The target is a YciI-like protein from Alteromonadales.

Target sequence: MLVQFNCIDHPSSMQNIRLEHLGAHLAWVEENMANICVAGPLKDNGEIVGSLYVLATEGIDEAKAILFSDPYYLANIWQTVTIHEFNAYAGNWVGGKNWPT

Starting minibinder sequence: NLRIRRLVARLRRLQAAGELTPNQVIQLVLLYMAAFANAKSKAEEREVVASMRRVLGEFGYGEEFARYLDELQKRANQ

Predicted complex (target, then binder):
């Protein structure tokens, strides 16, 4: 299954904390690459305001275990983490069209 | 990598002016990650890691990235 995480930073700038933990975060990305469909920062007016993840796992509990081991999560960068199952029905990153029949 | 050389030159000027920001250093790290991923040989991978380590050390972030760069070095030495 695919699980989407929408992670929103605390209102004060988290850029220093993100930079401090970036090396550990990148190591975590390498260790979990097989489960990461896409990951990256969200921006508003050129500033990082959050992170978006789509993980491929057997279930939501496995996806949570992976995401909650992220050094960024452990550093308390995010004010909120919202979690939803995702269906990749369309897009050029997923082979074009994947509608249910 | 021309994009990396251009950004490093800009960041050196910003640092000298006391204007270097965390987001600019993050952008530099992302460009180095892309250069490592696009390297055409293990020798080129090792060159990218060596450059990244030297430049991040120059900007004062050597300790923050030491573990990650060591992992990349191991992959480049396989």
């Amino acid at each position: 299954m695919l699980v989407q995480f929408n992670c929103i930073d605390h209102p004060s700038s988290m850029q220093n904390i993100r930079l401090e933990h970036l090396g550990a975060h990148l190591a975590w990305v390498e260790e979990n690459m097989a489960n990461i469909c896409v990951a990256g920062p969200l921006k508003d007016n050129g500033e990082i305001v959050g992170s978006l993840y789509v993980l491929a796992t057997e279930g939501i509990d496995e996806a949570k275990a992976i995401l909650f081991s992220d050094p960024y999560y452990l550093a308390n960068i995010w004010q909120t983490v919202t979690i939803h199952e995702f269906n990749a029905y369309a897009g050029n990153w997923v082979g074009g069209k994947n509608w249910p029949t | 990598n021309l994009r990396i050389r251009r950004l490093v030159a800009r960041l050196r000027r910003l640092q000298a002016a006391g204007e270097l920001t965390p987001n600019q250093v993050i952008q530099l790290v992302l460009l180095y990650m892309a250069a490592f991923a696009n390297a055409k040989s293990k020798a080129e991978e090792r060159e990218v890691v060596a450059s990244m380590r030297r430049v991040l050390g120059e900007f004062g972030y050597g300790e923050e990235f030491a573990r990650y760069l060591d992992e990349l070095q191991k992959r480049a030495n396989q």

Every structure and every effect on binding described here is a computer prediction, not a measurement.

The first variant carries E71I, in helix 4 of the binder, and its predicted affinity is far higher than that of the starting design. The start cannot be placed on the target with confidence, whereas this variant docks with Ile71 against Ala27, Glu30 and Glu31 of a target helix. A glutamate here would probably be repelled by those two acidic residues, while isoleucine can cover the alanine and the carbon stems of the glutamates. E71I is carried forward as the best design so far.

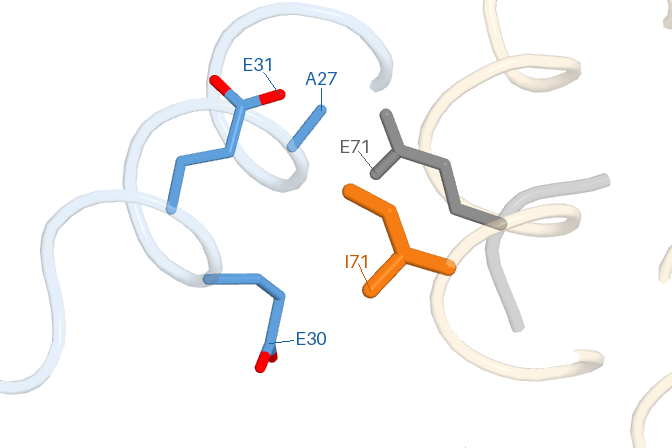
E71I beside target Ala27, Glu30 and Glu31, with the old side chain in gray, the new one in orange and target residues in blue. Here and below, any dashes link polar atoms that lie close in one sampled model; only those that persist from model to model count as bonds in the text.

Predicted binding under V29L/F65Y is severely impaired. In the best design so far, binder Val29 in helix 2 and Phe65 in helix 4 both rest on target Leu22, and Phe65 also covers target Gly23. With the two substitutions, no reliable binding mode emerges. Each adds just one non-hydrogen atom, which suggests a closely fitted patch, but this pair alone cannot tell us which is at fault. Neither is kept.

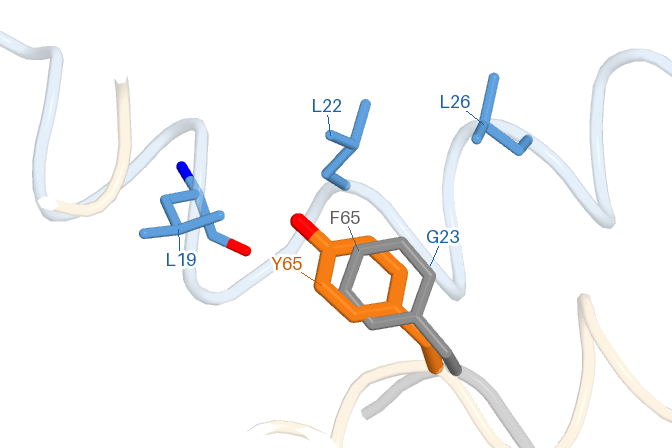
F65Y, overlaid on the earlier design's pose, with target Leu19, Leu22, Gly23 and Leu26.

What is modeled next is I26F/I71W, and it appears to impair binding. In binder helix 2, Ile26 lies against target Leu19, whereas Phe26 meets Leu22 instead. Binder Trp71 retains target Glu30 but gives up Ala27 and Glu31, and binder Arg75 loses its packing and salt bridge with Glu30. The aromatic rings may be too bulky to sit where the isoleucines do, although their effects cannot be separated. Both isoleucines stay.

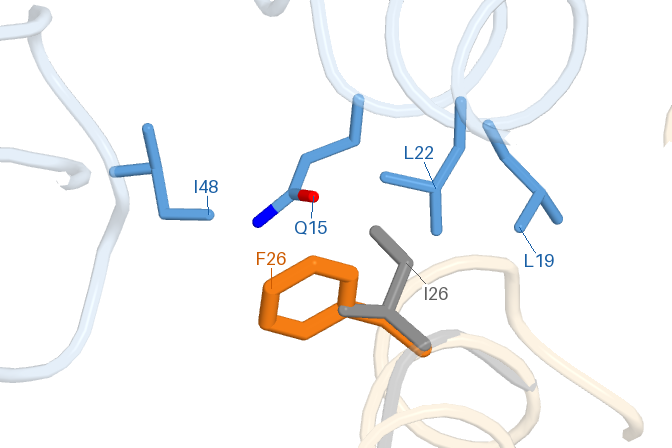
I26F with target Gln15, Leu19, Leu22 and Ile48.

Under F65Y alone, binding is predicted to be far worse. The binder again has no dependable pose, so this substitution is enough to account for the result of V29L/F65Y, and the effect of V29L remains unknown. Phe65 lies over target Leu22 and Gly23, where glycine's lack of a side chain lets a ring approach the helix closely. Tyrosine's hydroxyl plausibly finds either no room or no hydrogen-bond partner there. Phe65 is retained.

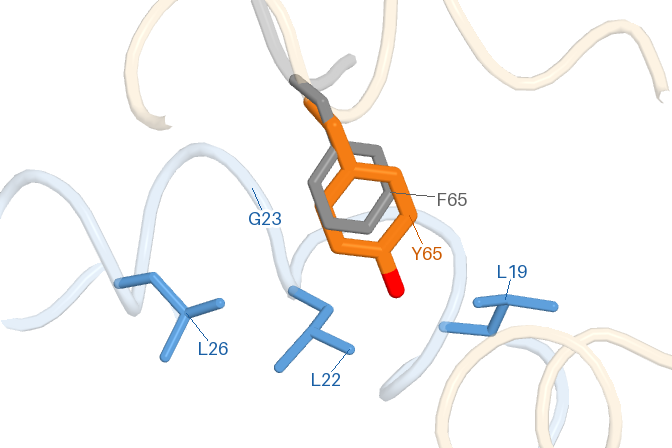
F65Y, superimposed on the earlier design's pose, near target Leu19, Leu22, Gly23 and Leu26.

P22I, in binder helix 2, greatly weakens predicted affinity. Pro22 nestles against target Gln15, Asn16 and Leu19, while isoleucine reaches only Leu19. Elsewhere, binder Glu64 gains contact with target Glu20 and a hydrogen bond to the backbone of Gly23, hinting that the binder shifts. Proline's compact ring probably fits this spot better, and its rigidity may help set the start of the helix. The substitution is dropped.

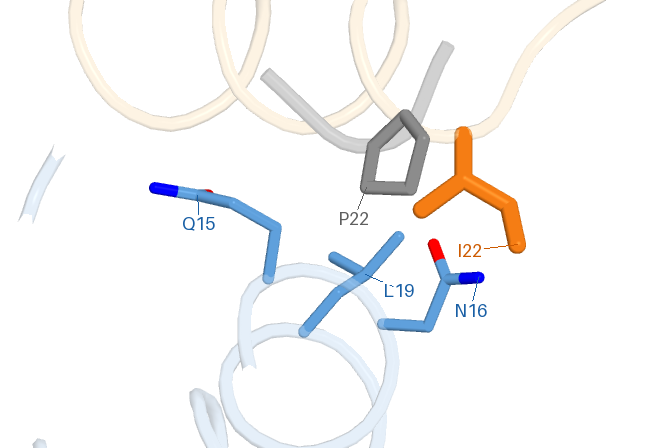
P22I with target Gln15, Asn16 and Leu19.

Computed binding under Y61E is strongly impaired. Tyr61, in binder helix 4, leans on target Leu19, and with glutamate in its place the complex can no longer be modeled with confidence. A likely reason is that a charged carboxylate is a poor substitute for an aromatic ring against a leucine. The best design so far still carries only E71I.

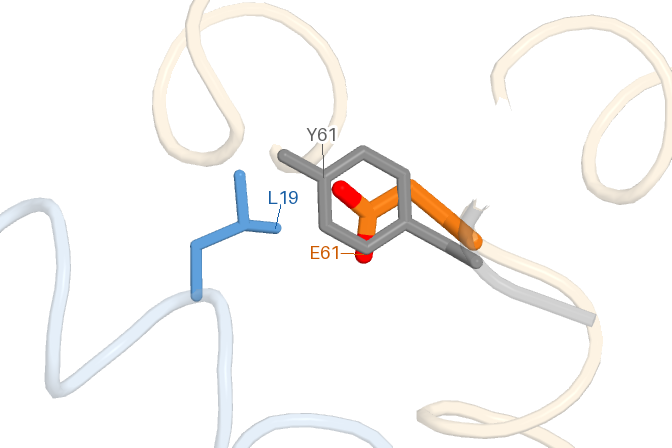
Y61E, overlaid on the earlier design's pose, beside target Leu19.

The next case modeled is L30E, in binder helix 2, and it appears to enhance binding. Leu30 has no consistent partner on the target, and the new glutamate only grazes Lys43 on a target strand. Binder Asn23 also gains contact with target Gln15, and binder Glu64 with target Glu20 and His21, while binder Arg75 loses its packing against target Glu30. Attraction to the lysine may help, as may replacing an unused hydrophobic side chain, but so light a contact does not settle the cause. The best design so far becomes L30E/E71I.

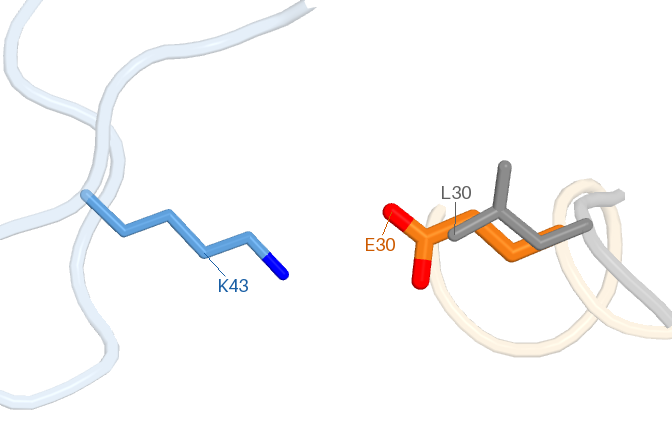
L30E with target Lys43.

Under V25L/E64N, predicted binding is better. Binder Leu25 sits on target Leu19 as valine did, and neighboring Ile26 now reaches target Leu22 too. Binder Glu64 had touched target Glu20, His21 and Gly23 and hydrogen-bonded to the backbone of Gly23 and Ala24; Asn64 simply bonds to the backbone of Glu20. The gain could come from fuller hydrophobic packing, from removing a negative charge near Glu20, or from both. Both substitutions join the best design so far.

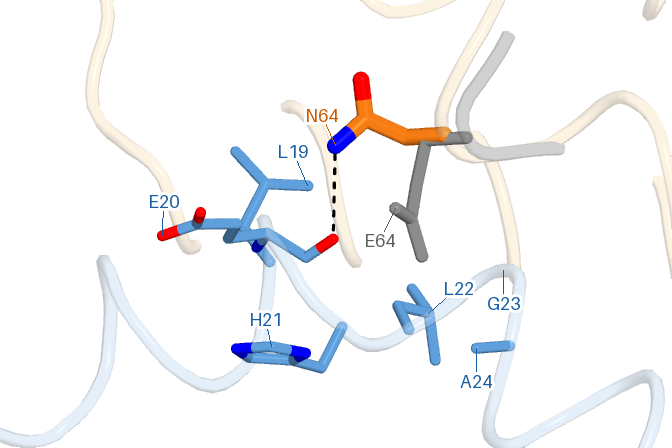
E64N with the target stretch from Leu19 to Ala24.

Y68V, in binder helix 4, leaves predicted affinity about where it was. Tyr68 spans target Leu26, Ala27 and Glu30. Valine keeps the first two and adds Gly23, while binder Leu72 takes up contact with target Glu30. A smaller nonpolar side chain therefore seems adequate here, but it offers no clear advantage and Tyr68 stays.

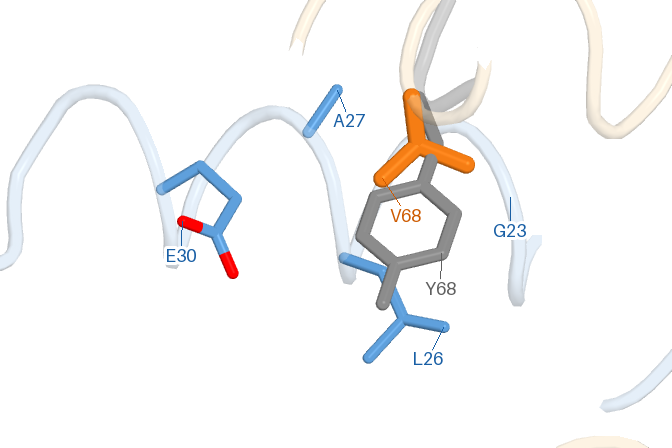
Y68V with target Gly23, Leu26, Ala27 and Glu30.

Binding under N23K/N64Q is predicted to be preserved. Binder Lys23 keeps the contact with target Gln15 and replaces asparagine's hydrogen bond to target Glu47 with a salt bridge. Binder Gln64 hydrogen-bonds to target Glu20, whose backbone Asn64 had engaged, and binder Ile26 loses target Leu22. An exposed salt bridge often adds little because water already solvates both charges well, though opposing effects could also cancel here. The pair is not adopted.

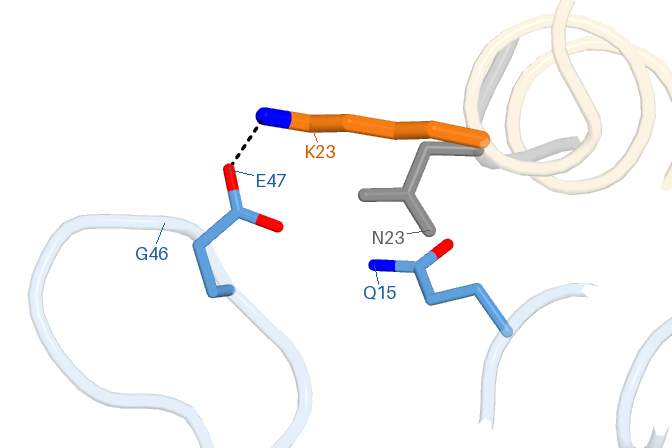
N23K with target Gln15, Gly46 and Glu47.

Modeling M52F/N64D suggests that it impairs binding. Position 52, in binder helix 3, makes no lasting target contact as either residue. Binder Asp64 loses the hydrogen bond to the backbone of target Glu20 and only brushes Glu20, Gly23 and Ala24, while binder Ile26 slips off target Leu22. Aspartate lacks asparagine's hydrogen-bond donor and restores a negative charge near Glu20, a plausible explanation, although an indirect effect of Phe52 cannot be excluded. Both are set aside.

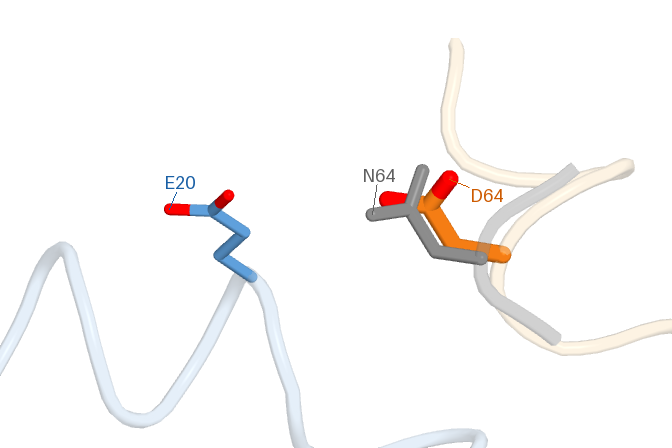
N64D with target Glu20.

Under V29W, computed binding is much worse. Binder Val29 touches target Leu22, and tryptophan extends to Leu26 as well. However, binder Ile26 loses target Leu19 and Leu22, and binder Asn23 loses target Gln15. The large ring seems to prop helix 2 away from the surface, gaining contact for itself at its neighbors' expense. Val29 remains.

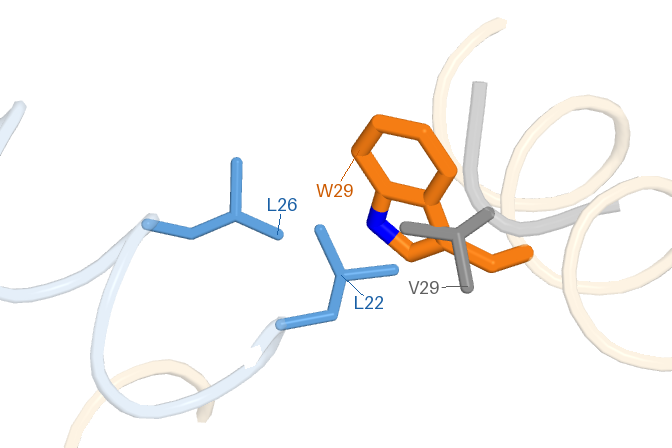
V29W with target Leu22 and Leu26.

I71K/R75P weakens predicted affinity. Binder Lys71 keeps isoleucine's contact with target Ala27 and exchanges target Glu30 for a salt bridge with Glu31. Binder Pro75 loses both the packing and the salt bridge that arginine made with target Glu30, and proline may also distort the end of helix 4. Either substitution could be responsible, and neither is carried forward.

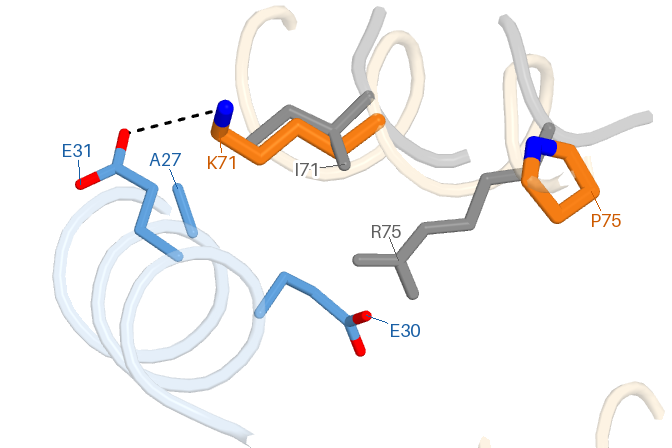
I71K/R75P with target Ala27, Glu30 and Glu31.

Binding under I26Q/R67G is expected to be impaired. Where binder Ile26 pressed against target Leu19 and Leu22, glutamine only skims them and Ile48. Binder Gly67 loses arginine's salt bridge to target Glu31 and most of its contact with Ala27. A polar amide is a poor match for leucines, and glycine tends to destabilize helices, so both may contribute. The best design so far is unchanged.

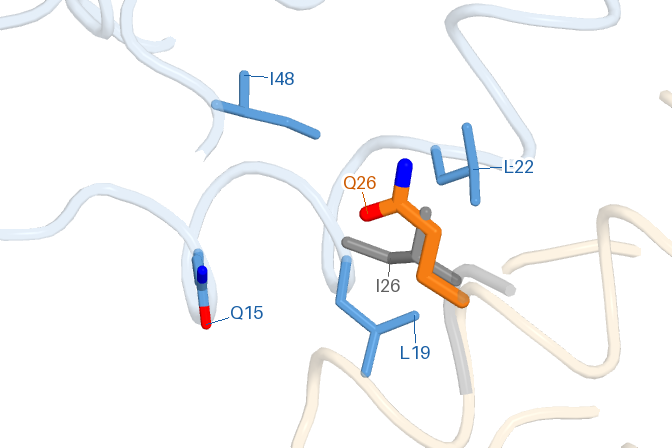
I26Q with target Gln15, Leu19, Leu22 and Ile48.

What is modeled in this case is Y68K, and it appears to impair binding severely. Binder Lys68 touches target Gly23 and Leu26, hydrogen-bonds to the Leu26 backbone and forms a salt bridge with target Glu30, but it loses tyrosine's contact with Ala27. Recall that valine covers Ala27 and is tolerated. The position probably needs nonpolar surface, and the new polar bonds may not repay the cost of partly burying a charge. Tyr68 is kept.

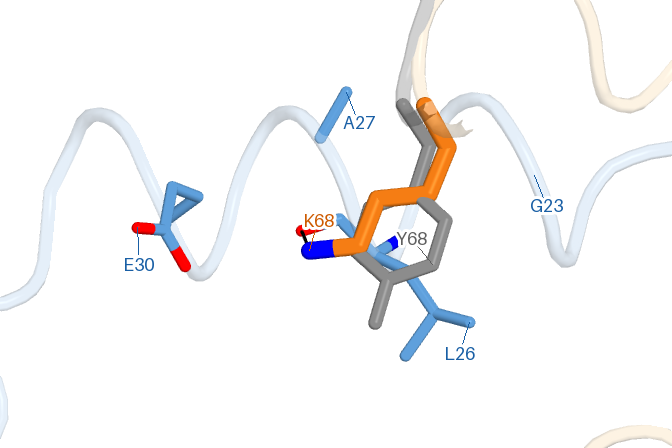
Y68K with target Gly23, Leu26, Ala27 and Glu30.

Under R67N, predicted binding is essentially unaffected. Binder Arg67 rests on target Ala27 and pairs with Glu31, whereas asparagine scarcely reaches either. That salt bridge thus looks dispensable, which suggests that I26Q/R67G suffers from the loss of Ile26 or from glycine itself. The design retains Arg67.

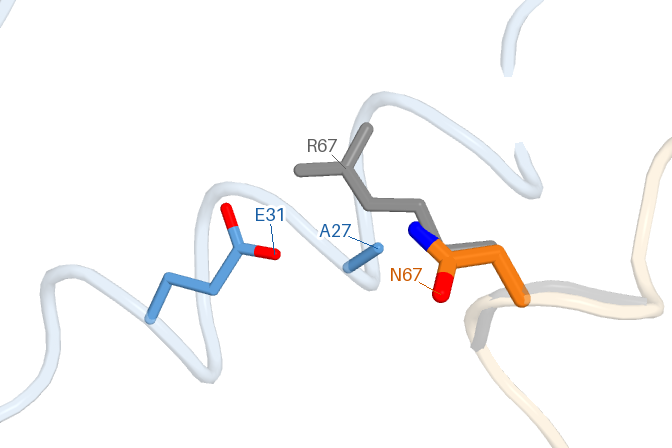
R67N with target Ala27 and Glu31.

I71M leaves computed affinity much as it is. Binder Met71 lies against target Ala27 and Glu30, just as isoleucine does in the best design so far. Either uncharged, medium-sized hydrophobic side chain seems to serve, and Ile71 stays.

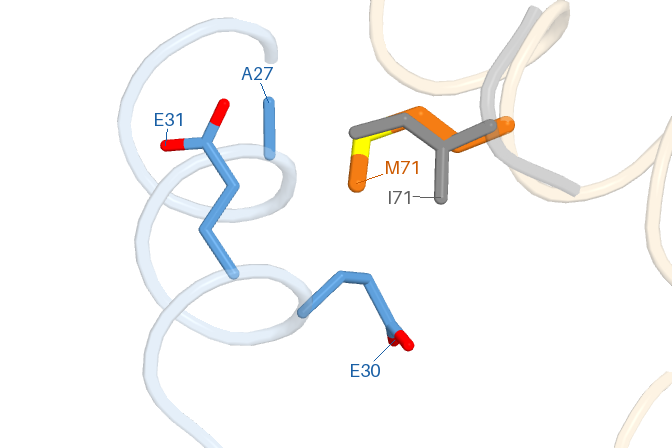
I71M with target Ala27, Glu30 and Glu31.

Predicted binding under N23S is preserved. Binder Asn23 contacts target Gln15 and hydrogen-bonds to Glu47, while the shorter serine loses that bond and makes only glancing contact with Gln15. Together with the earlier lysine variant, this suggests a permissive position. The substitution is not taken up.

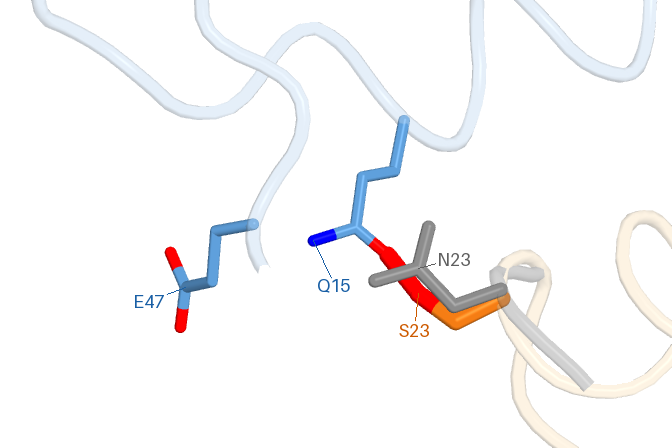
N23S with target Gln15 and Glu47.

The highest-ranked design in the series is V25L/L30E/E64N/E71I, which has a confidently modeled interface and is predicted to bind far better than the start.

Its sequence: NLRIRRLVARLRRLQAAGELTPNQLIQLVELYMAAFANAKSKAEEREVVASMRRVLGEFGYGENFARYLDILQKRANQ

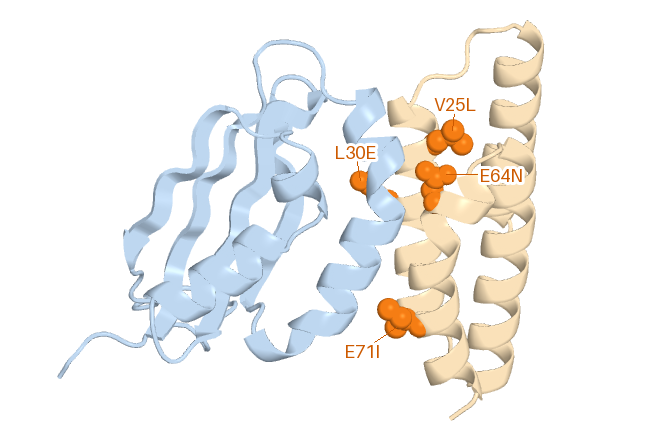
The whole final complex, with the target in pale blue, the binder in pale orange and the side chains that differ from the start as orange spheres.

The predictions favor a binder that lays helices 2 and 4 over the target's nonpolar helical strip of Leu19, Leu22, Gly23, Leu26 and Ala27. Binder Pro22, Leu25, Ile26 and Tyr61 surround target Leu19, binder Val29 and Phe65 meet Leu22, and binder Met33 and Tyr68 cover Leu26. The favored side chains are proline at 22, aliphatic ones at 25 and 26, a small hydrophobe at 29, tyrosine at 61 and phenylalanine at 65. Position 68 accepts tyrosine or valine, and position 71 isoleucine or methionine.

Around that strip, the predictions favor a neutral amide at binder position 64, near target Glu20, and glutamate over leucine at binder position 30, near target Lys43. Binder positions 23 and 67 tolerate other polar residues, while Arg75 pairs with target Glu30, though its contribution is never isolated. The things to avoid in the binder are negative charge at 61 and 71, and probably at 64, lysine at 68, isoleucine at 22, a large ring at 29 and an added hydroxyl at 65. Across these variants, a close nonpolar fit appears to matter more to predicted affinity than extra salt bridges do.